Client: One arginine stands out at this site, projecting from a helix into a ring of acidic antibody side chains. It belongs to a MerR DNA-binding transcriptional regulator from Nocardia.

The target is: MRIGELAAATGTSQRLLRYYEERGLITPDRSANGYRDYPESAVRDVARIRRLLAAGLPVRVINDVLACVCGGDDDVEPCMEPTLRAELSALDGQLDDLRHRRAELNDLIGRIHADA

The starting antibody Fv is: VH: EVQLVESGGGLVQPGGSLRLSCAASGFTFSKNEMNWVRQAPGKGLEWVGEIGTTADDGTTHYAESVKGRFTISRDDSKNSLYLQMNSLKTEDTAVYYCARESWEYDSSGDPMFGLDPWGQGTTVTVSS VL: DIVMTQTPLSLSVTPGQPASISCKSSQSLLEIYGVILVNWVLQKPGQSPQRLIYEVSNRFSGVPDRFSGSGSGTDFTLKISRVEAEDVGVYYCMQDNDTITFGQGTKLEIK

Computed backbone of the complex, before any changes:
Amino acid sequence: MRIGELAAATGTSQRLLRYYEERGLITPDRSANGYRDYPESAVRDVARIRRLLAAGLPVRVINDVLACVCGGDDDVEPCMEPTLRAELSALDGQLDDLRHRRAELNDLIGRIHADA
Amino acid sequence: EVQLVESGGGLVQPGGSLRLSCAASGFTFSKNEMNWVRQAPGKGLEWVGEIGTTADDGTTHYAESVKGRFTISRDDSKNSLYLQMNSLKTEDTAVYYCARESWEYDSSGDPMFGLDPWGQGTTVTVSS
Amino acid sequence: DIVMTQTPLSLSVTPGQPASISCKSSQSLLEIYGVILVNWVLQKPGQSPQRLIYEVSNRFSGVPDRFSGSGSGTDFTLKISRVEAEDVGVYYCMQDNDTITFGQGTKLEIK
Repeated sequence: MRIGELAAATGTSQRLLRYYEERGLITPDRSANGYRDYPESAVRDVARIRRLLAAGLPVRVINDVLACVCGGDDDVEPCMEPTLRAELSALDGQLDDLRHRRAELNDLIGRIHADA
Repeated sequence: EVQLVESGGGLVQPGGSLRLSCAASGFTFSKNEMNWVRQAPGKGLEWVGEIGTTADDGTTHYAESVKGRFTISRDDSKNSLYLQMNSLKTEDTAVYYCARESWEYDSSGDPMFGLDPWGQGTTVTVSS
Repeated sequence: DIVMTQTPLSLSVTPGQPASISCKSSQSLLEIYGVILVNWVLQKPGQSPQRLIYEVSNRFSGVPDRFSGSGSGTDFTLKISRVEAEDVGVYYCMQDNDTITFGQGTKLEIK
């Protein structure tokens, strides 16, 4: 299918589809005339990309997850679990850092009131 | 090196028509999306529309303020972008710029999307 | 229909002092598009616009390191650490996710 048909089928602008291509997340074939030609499976691939982006995953992590296709339709595959768990662990580390910084700020505010 | 040069601006009466051209050099024109952006006197920038590459069927999109009146086209053999403006209104008075959607890569290999270069602009005045 | 709203619309700065420009999107670009393609553009007096920042915080080649971009959610900021005379002009934020929309512009002047 052509890029305009894929855009309509996925609710994704042609600019974003080209952005995904430049990031290596989708790979169209080229017709003899140089037009982008997408297999019907591209609708599922774009849906997966959009779902993973909605979960807050960075484009690089999504690329790693997509490389691990186990023949399922459009849901997360079991082979993706180690990559998703690594990202969850990294996110947990960021949460702990933010909790620490919040506690430090709260302590500073508390010291102001103790000096009142 | 990389250049965009607009032409075809002028004075036109309300309801009239005008065709702007943008000549491109120093890059592979056929691989780039192109945009028209305008700036009314003393005002900010307003996006007019875009045209995709021929590989993407030359699909066009327009700002609501010009939809149905303006048509963007391209001729890759001439490295040229066009804006056909019909049913012109006084509100269409502006400097019109063509701008390339950049596809350059940063040092990390990530694509940089942005408008670069811009042309020098051509002035359209719609006045009775 | 994403509206980009800049504040302030005008800024007068002593050379060597910092400047900060705010830009707000009417909706979360991350929630709508999954990416944040927010750029900053400078139009110097009498010139056509030129690129500064892409994708929130990345400087284009040749842009001085005194320019920095940041943002999250709907709030984006351009900072100039030390304003120089050549920085005079109008700064626009823009979003480039689907269609393009520009902020109203912020005119930077030297005191």

Consultant: That is target R15, which forms salt bridges with VH E33, VH E50 and VL D96. Binder residues carry VH or VL, target residues have no prefix, and numbering is sequential along each chain. Every structure and effect on binding here is computed rather than measured.

Client: What does VH W103T+Y105H do in CDR-H3?

Consultant: Predicted affinity increases, and this becomes the running best. The threonine keeps tryptophan's contact with E22 but gives up R18, which VH F113 now reaches. Histidine hydrogen-bonds to E22 as tyrosine does, and VH E101 gains contact with R15. Neither mutation can be credited alone.

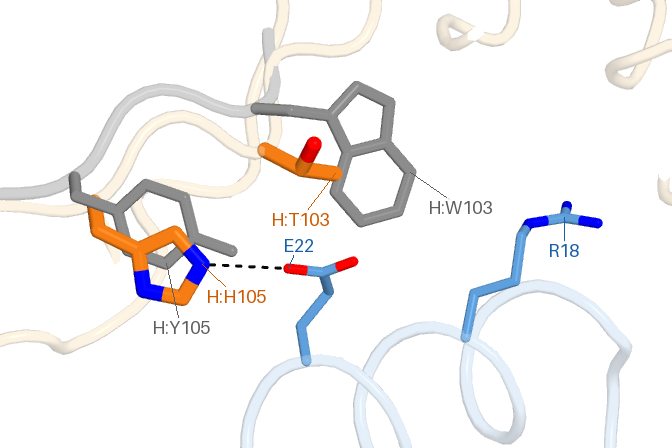
VH W103T+Y105H beside R18 and E22, with old side chains gray, new ones orange and target residues blue. Throughout, dashed lines are the polar contacts of just the one model drawn; the text goes by what most predictions agree on, which may be fewer bonds.

Client: And VL V35W, in CDR-L1?

Consultant: It is predicted to be harmful. Valine rests against Y19 and L53, whereas with tryptophan the complex cannot be modelled reliably. The indole may be too bulky for that space.

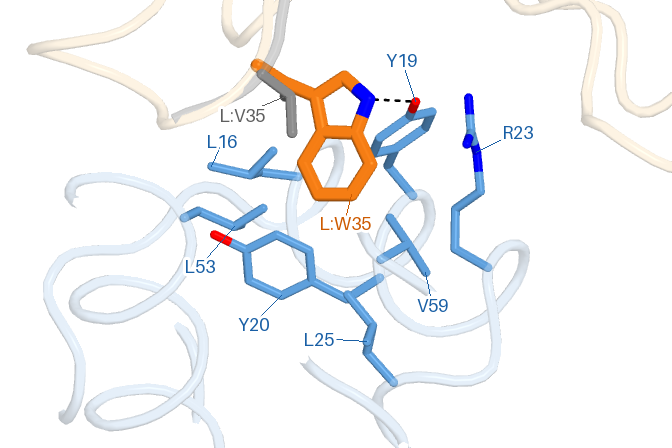
VL V35W with target residues including Y19, Y20 and L53.

Client: What about VL V35W+I100Y, which adds a CDR-L3 mutation?

Consultant: Predicted binding is reduced here too. VL I100 only grazes R15 in the running best, and the variant has no dependable pose. The added tyrosine does not rescue the tryptophan.

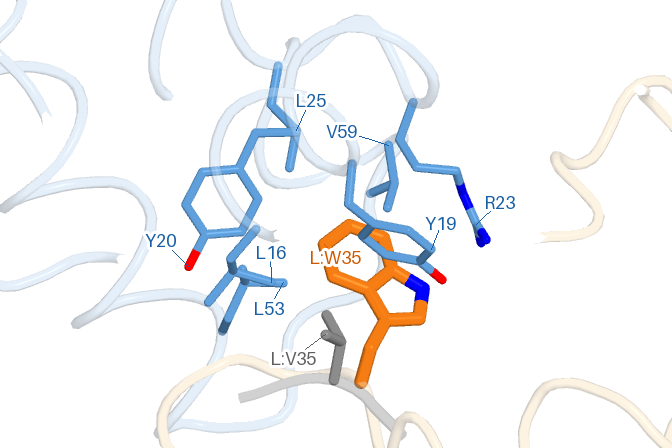
VL V35W from this pair, near target L16, Y19 and L53.

Client: How does VL V35Y+L37W fare?

Consultant: Predicted affinity decreases sharply. Both original CDR-L1 side chains lie against Y19. Two large rings plausibly crowd it, though the variant's placement is too uncertain to show that.

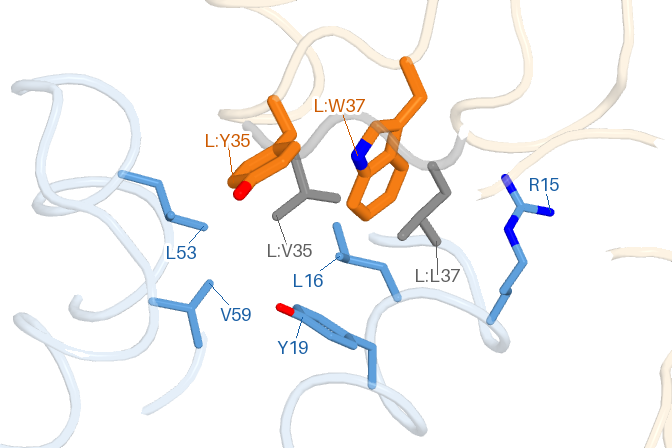
VL V35Y+L37W around target R15, Y19 and L53.

Client: What happens with VH T54D + VL L37D?

Consultant: The pair is predicted to be very harmful. In the running best, VH T54 in CDR-H2 just brushes Y35, while VL L37 covers part of Y19. No trustworthy pose emerges, but burying a charge against that ring is a likely cost.

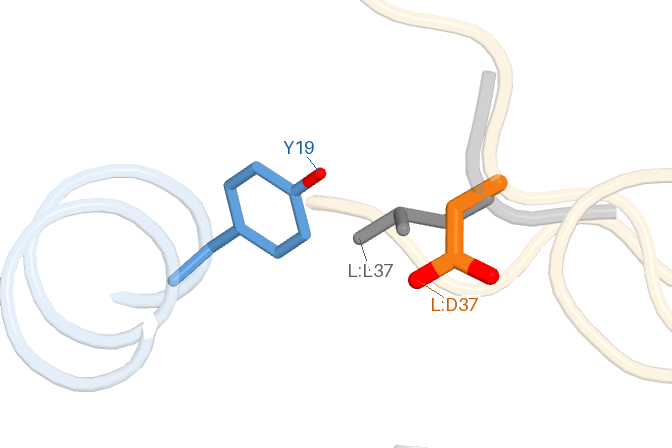
VL L37D beside target Y19, with the variant laid onto the earlier design's pose.

Client: And VH E33K + VL V35S?

Consultant: Predicted binding is greatly reduced. VH E33, in CDR-H1, pairs with R15 and R18, so lysine would bring like charges together. Serine would also offer Y19 and L53 less nonpolar surface than valine. Both reasons are inferences, since the variant cannot be placed with confidence.

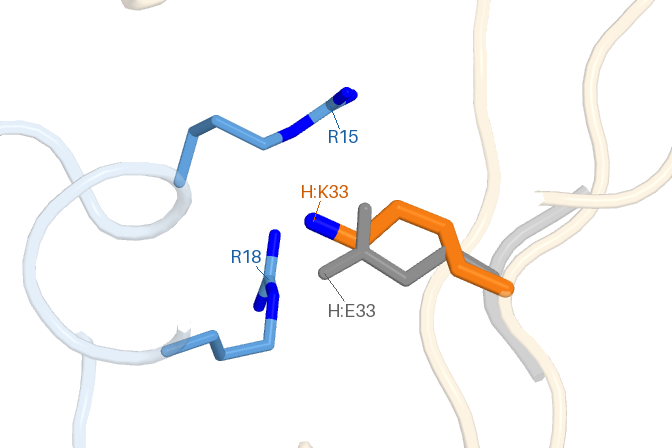
VH E33K near target R15 and R18, with the variant laid onto the earlier design's pose.

Client: What comes of VH T54G+T103Y?

Consultant: Predicted binding is essentially unchanged, so the running best stays. Glycine still skims Y35, and tyrosine lies against E22 as threonine does. Nearby changes may cancel out: VH E50 gains a salt bridge to R18, for example, while VH E33 loses its bridge to R15.

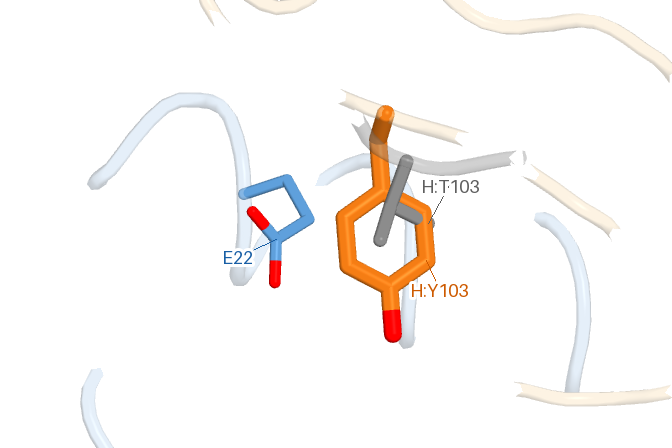
VH T103Y next to target E22.

Client: How about VH D57I+P111N?

Consultant: Predicted affinity decreases. Isoleucine cannot keep the salt bridge from VH D57 to R2, and asparagine replaces a CDR-H3 proline that nestles against E22 and R23. Either loss could matter, and there is no reliable pose to inspect.

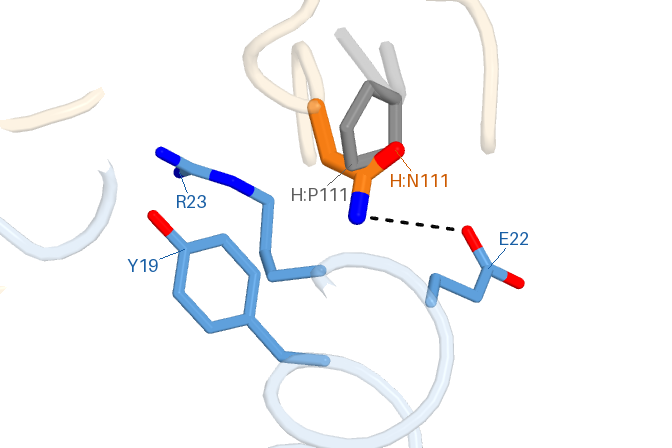
VH P111N with target Y19, E22 and R23.

Client: What of VH E50D + VL D98N?

Consultant: That is predicted to be harmful. The shorter acid still pairs with R15, and the asparagine keeps contact with S13 while adding a backbone hydrogen bond to R15. These local contacts don't explain the result, though farther away VH H105 loses its hydrogen bond to E22.

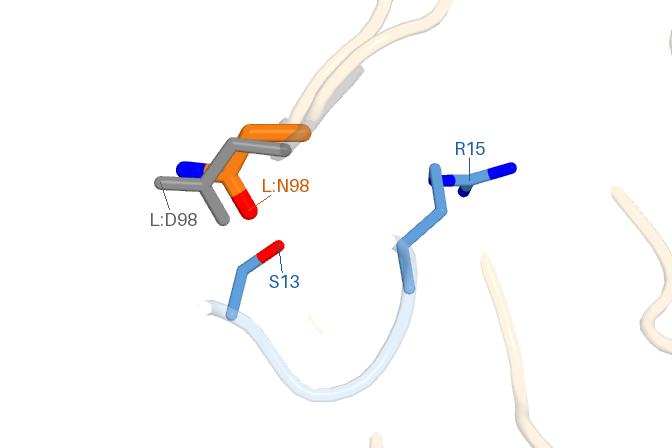
VL D98N beside target S13 and R15.

Client: And VL N97A+D98S, in CDR-L3?

Consultant: It is predicted to be harmless, but offers no gain and is not kept. Alanine retains the backbone hydrogen bond to S13, which suggests the asparagine side chain is dispensable. Serine trades aspartate's contact with S13 for a backbone hydrogen bond to R15.

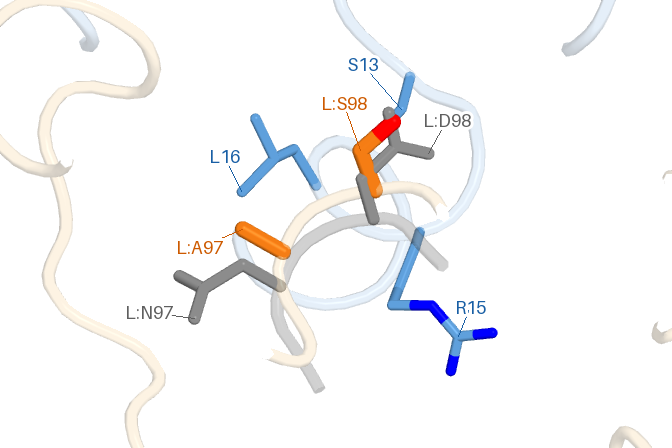
VL N97A+D98S near target S13, R15 and L16.

Client: What does VL D96M do in the same loop?

Consultant: Predicted binding is improved, making this the running best. The salt bridge to R15 gives way to packing and a backbone hydrogen bond with the same arginine. VL L37 also reaches R15, and VH E101 pairs with R18, although some contacts go, including VL V35 with L53. With other acids nearby, R15 may gain more from nonpolar cover than from another charge.

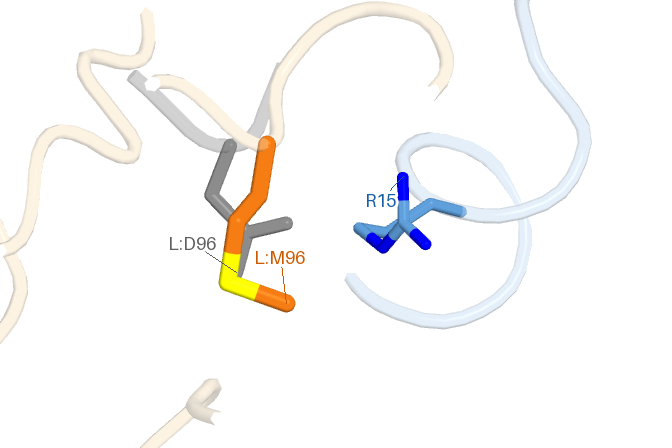
VL D96M beside target R15.

Client: How does VH T103W+F113V compare with that?

Consultant: Predicted affinity increases, and both mutations join the running best. The threonine has no consistent target contact by now, whereas tryptophan spans R15, R18, Y19 and E22. Phenylalanine lies against R15 and Y19, but valine only brushes R15, and R18 loses its salt bridges to VH E33 and VH E101. Tryptophan reaches only R18 and E22 in the starting design, so the smaller neighbor may give it room, though no variant isolates that.

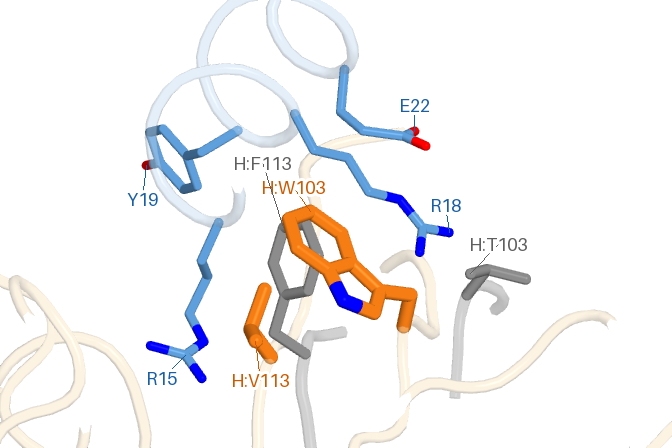
VH T103W+F113V with target R15, R18, Y19 and E22.

Client: What about VH W103Y+D110N?

Consultant: Predicted binding is reduced. Tyrosine contacts and hydrogen-bonds to R18 but lets go of R15, Y19 and E22, while asparagine forfeits the salt bridge to R23. The bridges to R18 return, apparently without making up the difference.

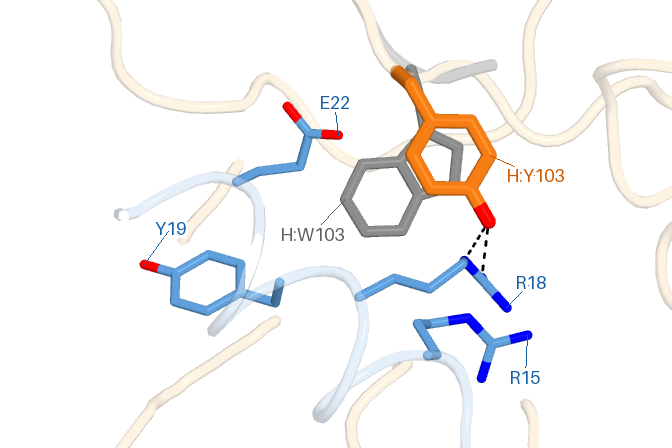
VH W103Y among target R15, R18, Y19 and E22.

Client: And VH E101Y on its own?

Consultant: This mutation is predicted to be harmful. Tyrosine still lies against R15 but cannot form glutamate's salt bridge. VL L37 loses contact with R15 and L16, and VL M96 loses its backbone hydrogen bond. Despite a new bridge from VL E55 to R23, charge seems to matter at this CDR-H3 position.

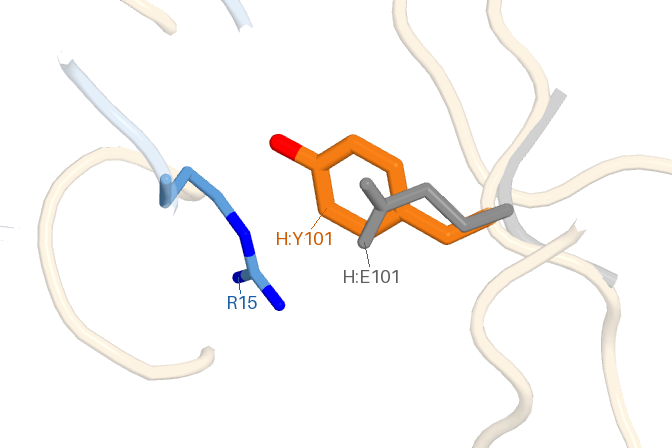
VH E101Y beside target R15, with the old binder laid onto the new pose.

Client: What happens with VL E31D+V35T?

Consultant: Predicted affinity decreases. Either acid only skims A54, and threonine meets Y19 as valine does, so the contacts offer no clear explanation. A hydroxyl may suit this nonpolar spot less well than a methyl group.

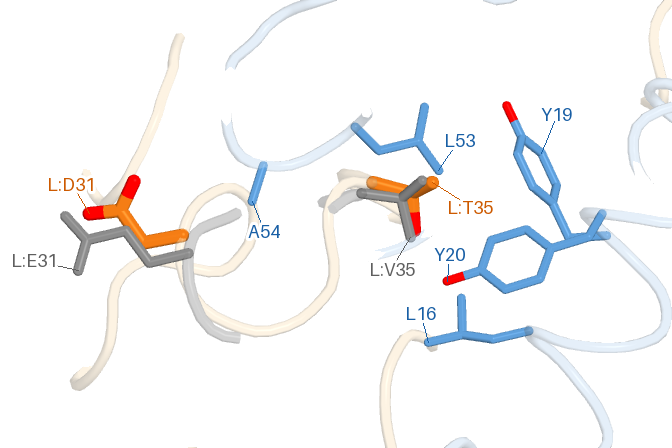
VL E31D+V35T near target Y19, L53 and A54.

Client: How about VH D110Y + VL T99N?

Consultant: Predicted binding is about the same, and the running best stands. Tyrosine stays against R23, with a hydrogen bond replacing the salt bridge, so charge there appears optional. The asparagine loses threonine's backbone hydrogen bond to R15, but VL D98 picks one up.

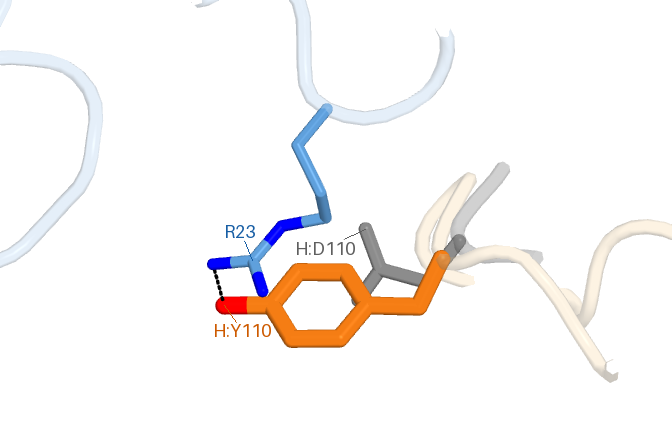
VH D110Y next to target R23.

Client: And VL Y33L+L37I?

Consultant: Together they are predicted to be harmful. Leucine preserves tyrosine's contact with L16 and its backbone hydrogen bond to Y20. Isoleucine keeps Y19 but loses R15 and L16, so its different branching is a plausible cause, though the two mutations are not separated.

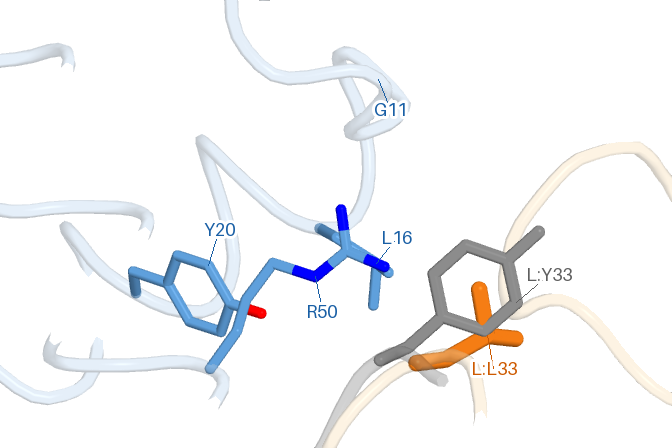
VL Y33L with target G11, L16, Y20 and R50.

Client: Which design ranks highest overall?

Consultant: The one carrying VH Y105H + VH F113V + VL D96M, with VH W103 as in the start. Its predicted binding is greatly improved over the starting design, and its modelled interface is moderately confident.

Its sequence is: VH: EVQLVESGGGLVQPGGSLRLSCAASGFTFSKNEMNWVRQAPGKGLEWVGEIGTTADDGTTHYAESVKGRFTISRDDSKNSLYLQMNSLKTEDTAVYYCARESWEHDSSGDPMVGLDPWGQGTTVTVSS VL: DIVMTQTPLSLSVTPGQPASISCKSSQSLLEIYGVILVNWVLQKPGQSPQRLIYEVSNRFSGVPDRFSGSGSGTDFTLKISRVEAEDVGVYYCMQMNDTITFGQGTKLEIK

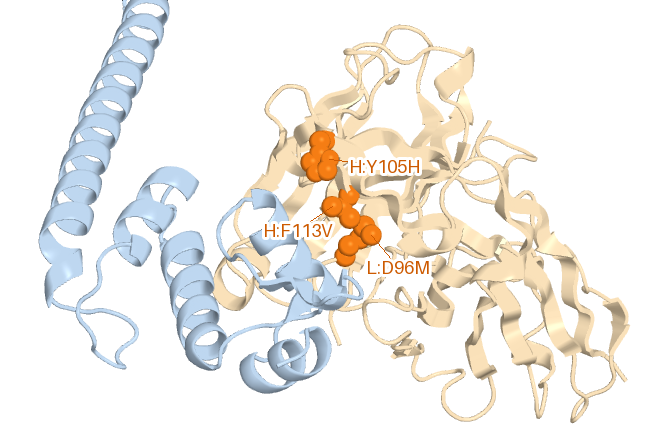
The whole final complex, with the target pale blue, the binder pale orange and side chains that differ from the start as orange spheres.

Client: So what does this target want from a binder?

Consultant: The predictions favor both charge and nonpolar cover around R15: acids at VH E50 and VH E101, with VL M96 and VL L37 alongside. They favor a broad ring at VH W103 across R15, R18, Y19 and E22 when paired with the small VH V113. Around Y19, they prefer modest aliphatic side chains, VL V35 and VL L37.

Farther out, the best model pairs VH D56 with R36 and VH D57 with R2, while VH H105 hydrogen-bonds to E22 and VH P111 lies along Y19, E22 and R23. At VH 110, either aspartate or tyrosine appears to serve R23. VL 97 to 99 seem more tolerant, probably because they bond largely through backbone.

The predictions argue against bulky or polar replacements at VL 35 and VL 37, a positive charge facing the arginines, and removing the acid at VH 101. Much of this rests on paired mutations, so the firmest single preferences are methionine over aspartate at VL 96, glutamate over tyrosine at VH 101, and valine over tryptophan at VL 35.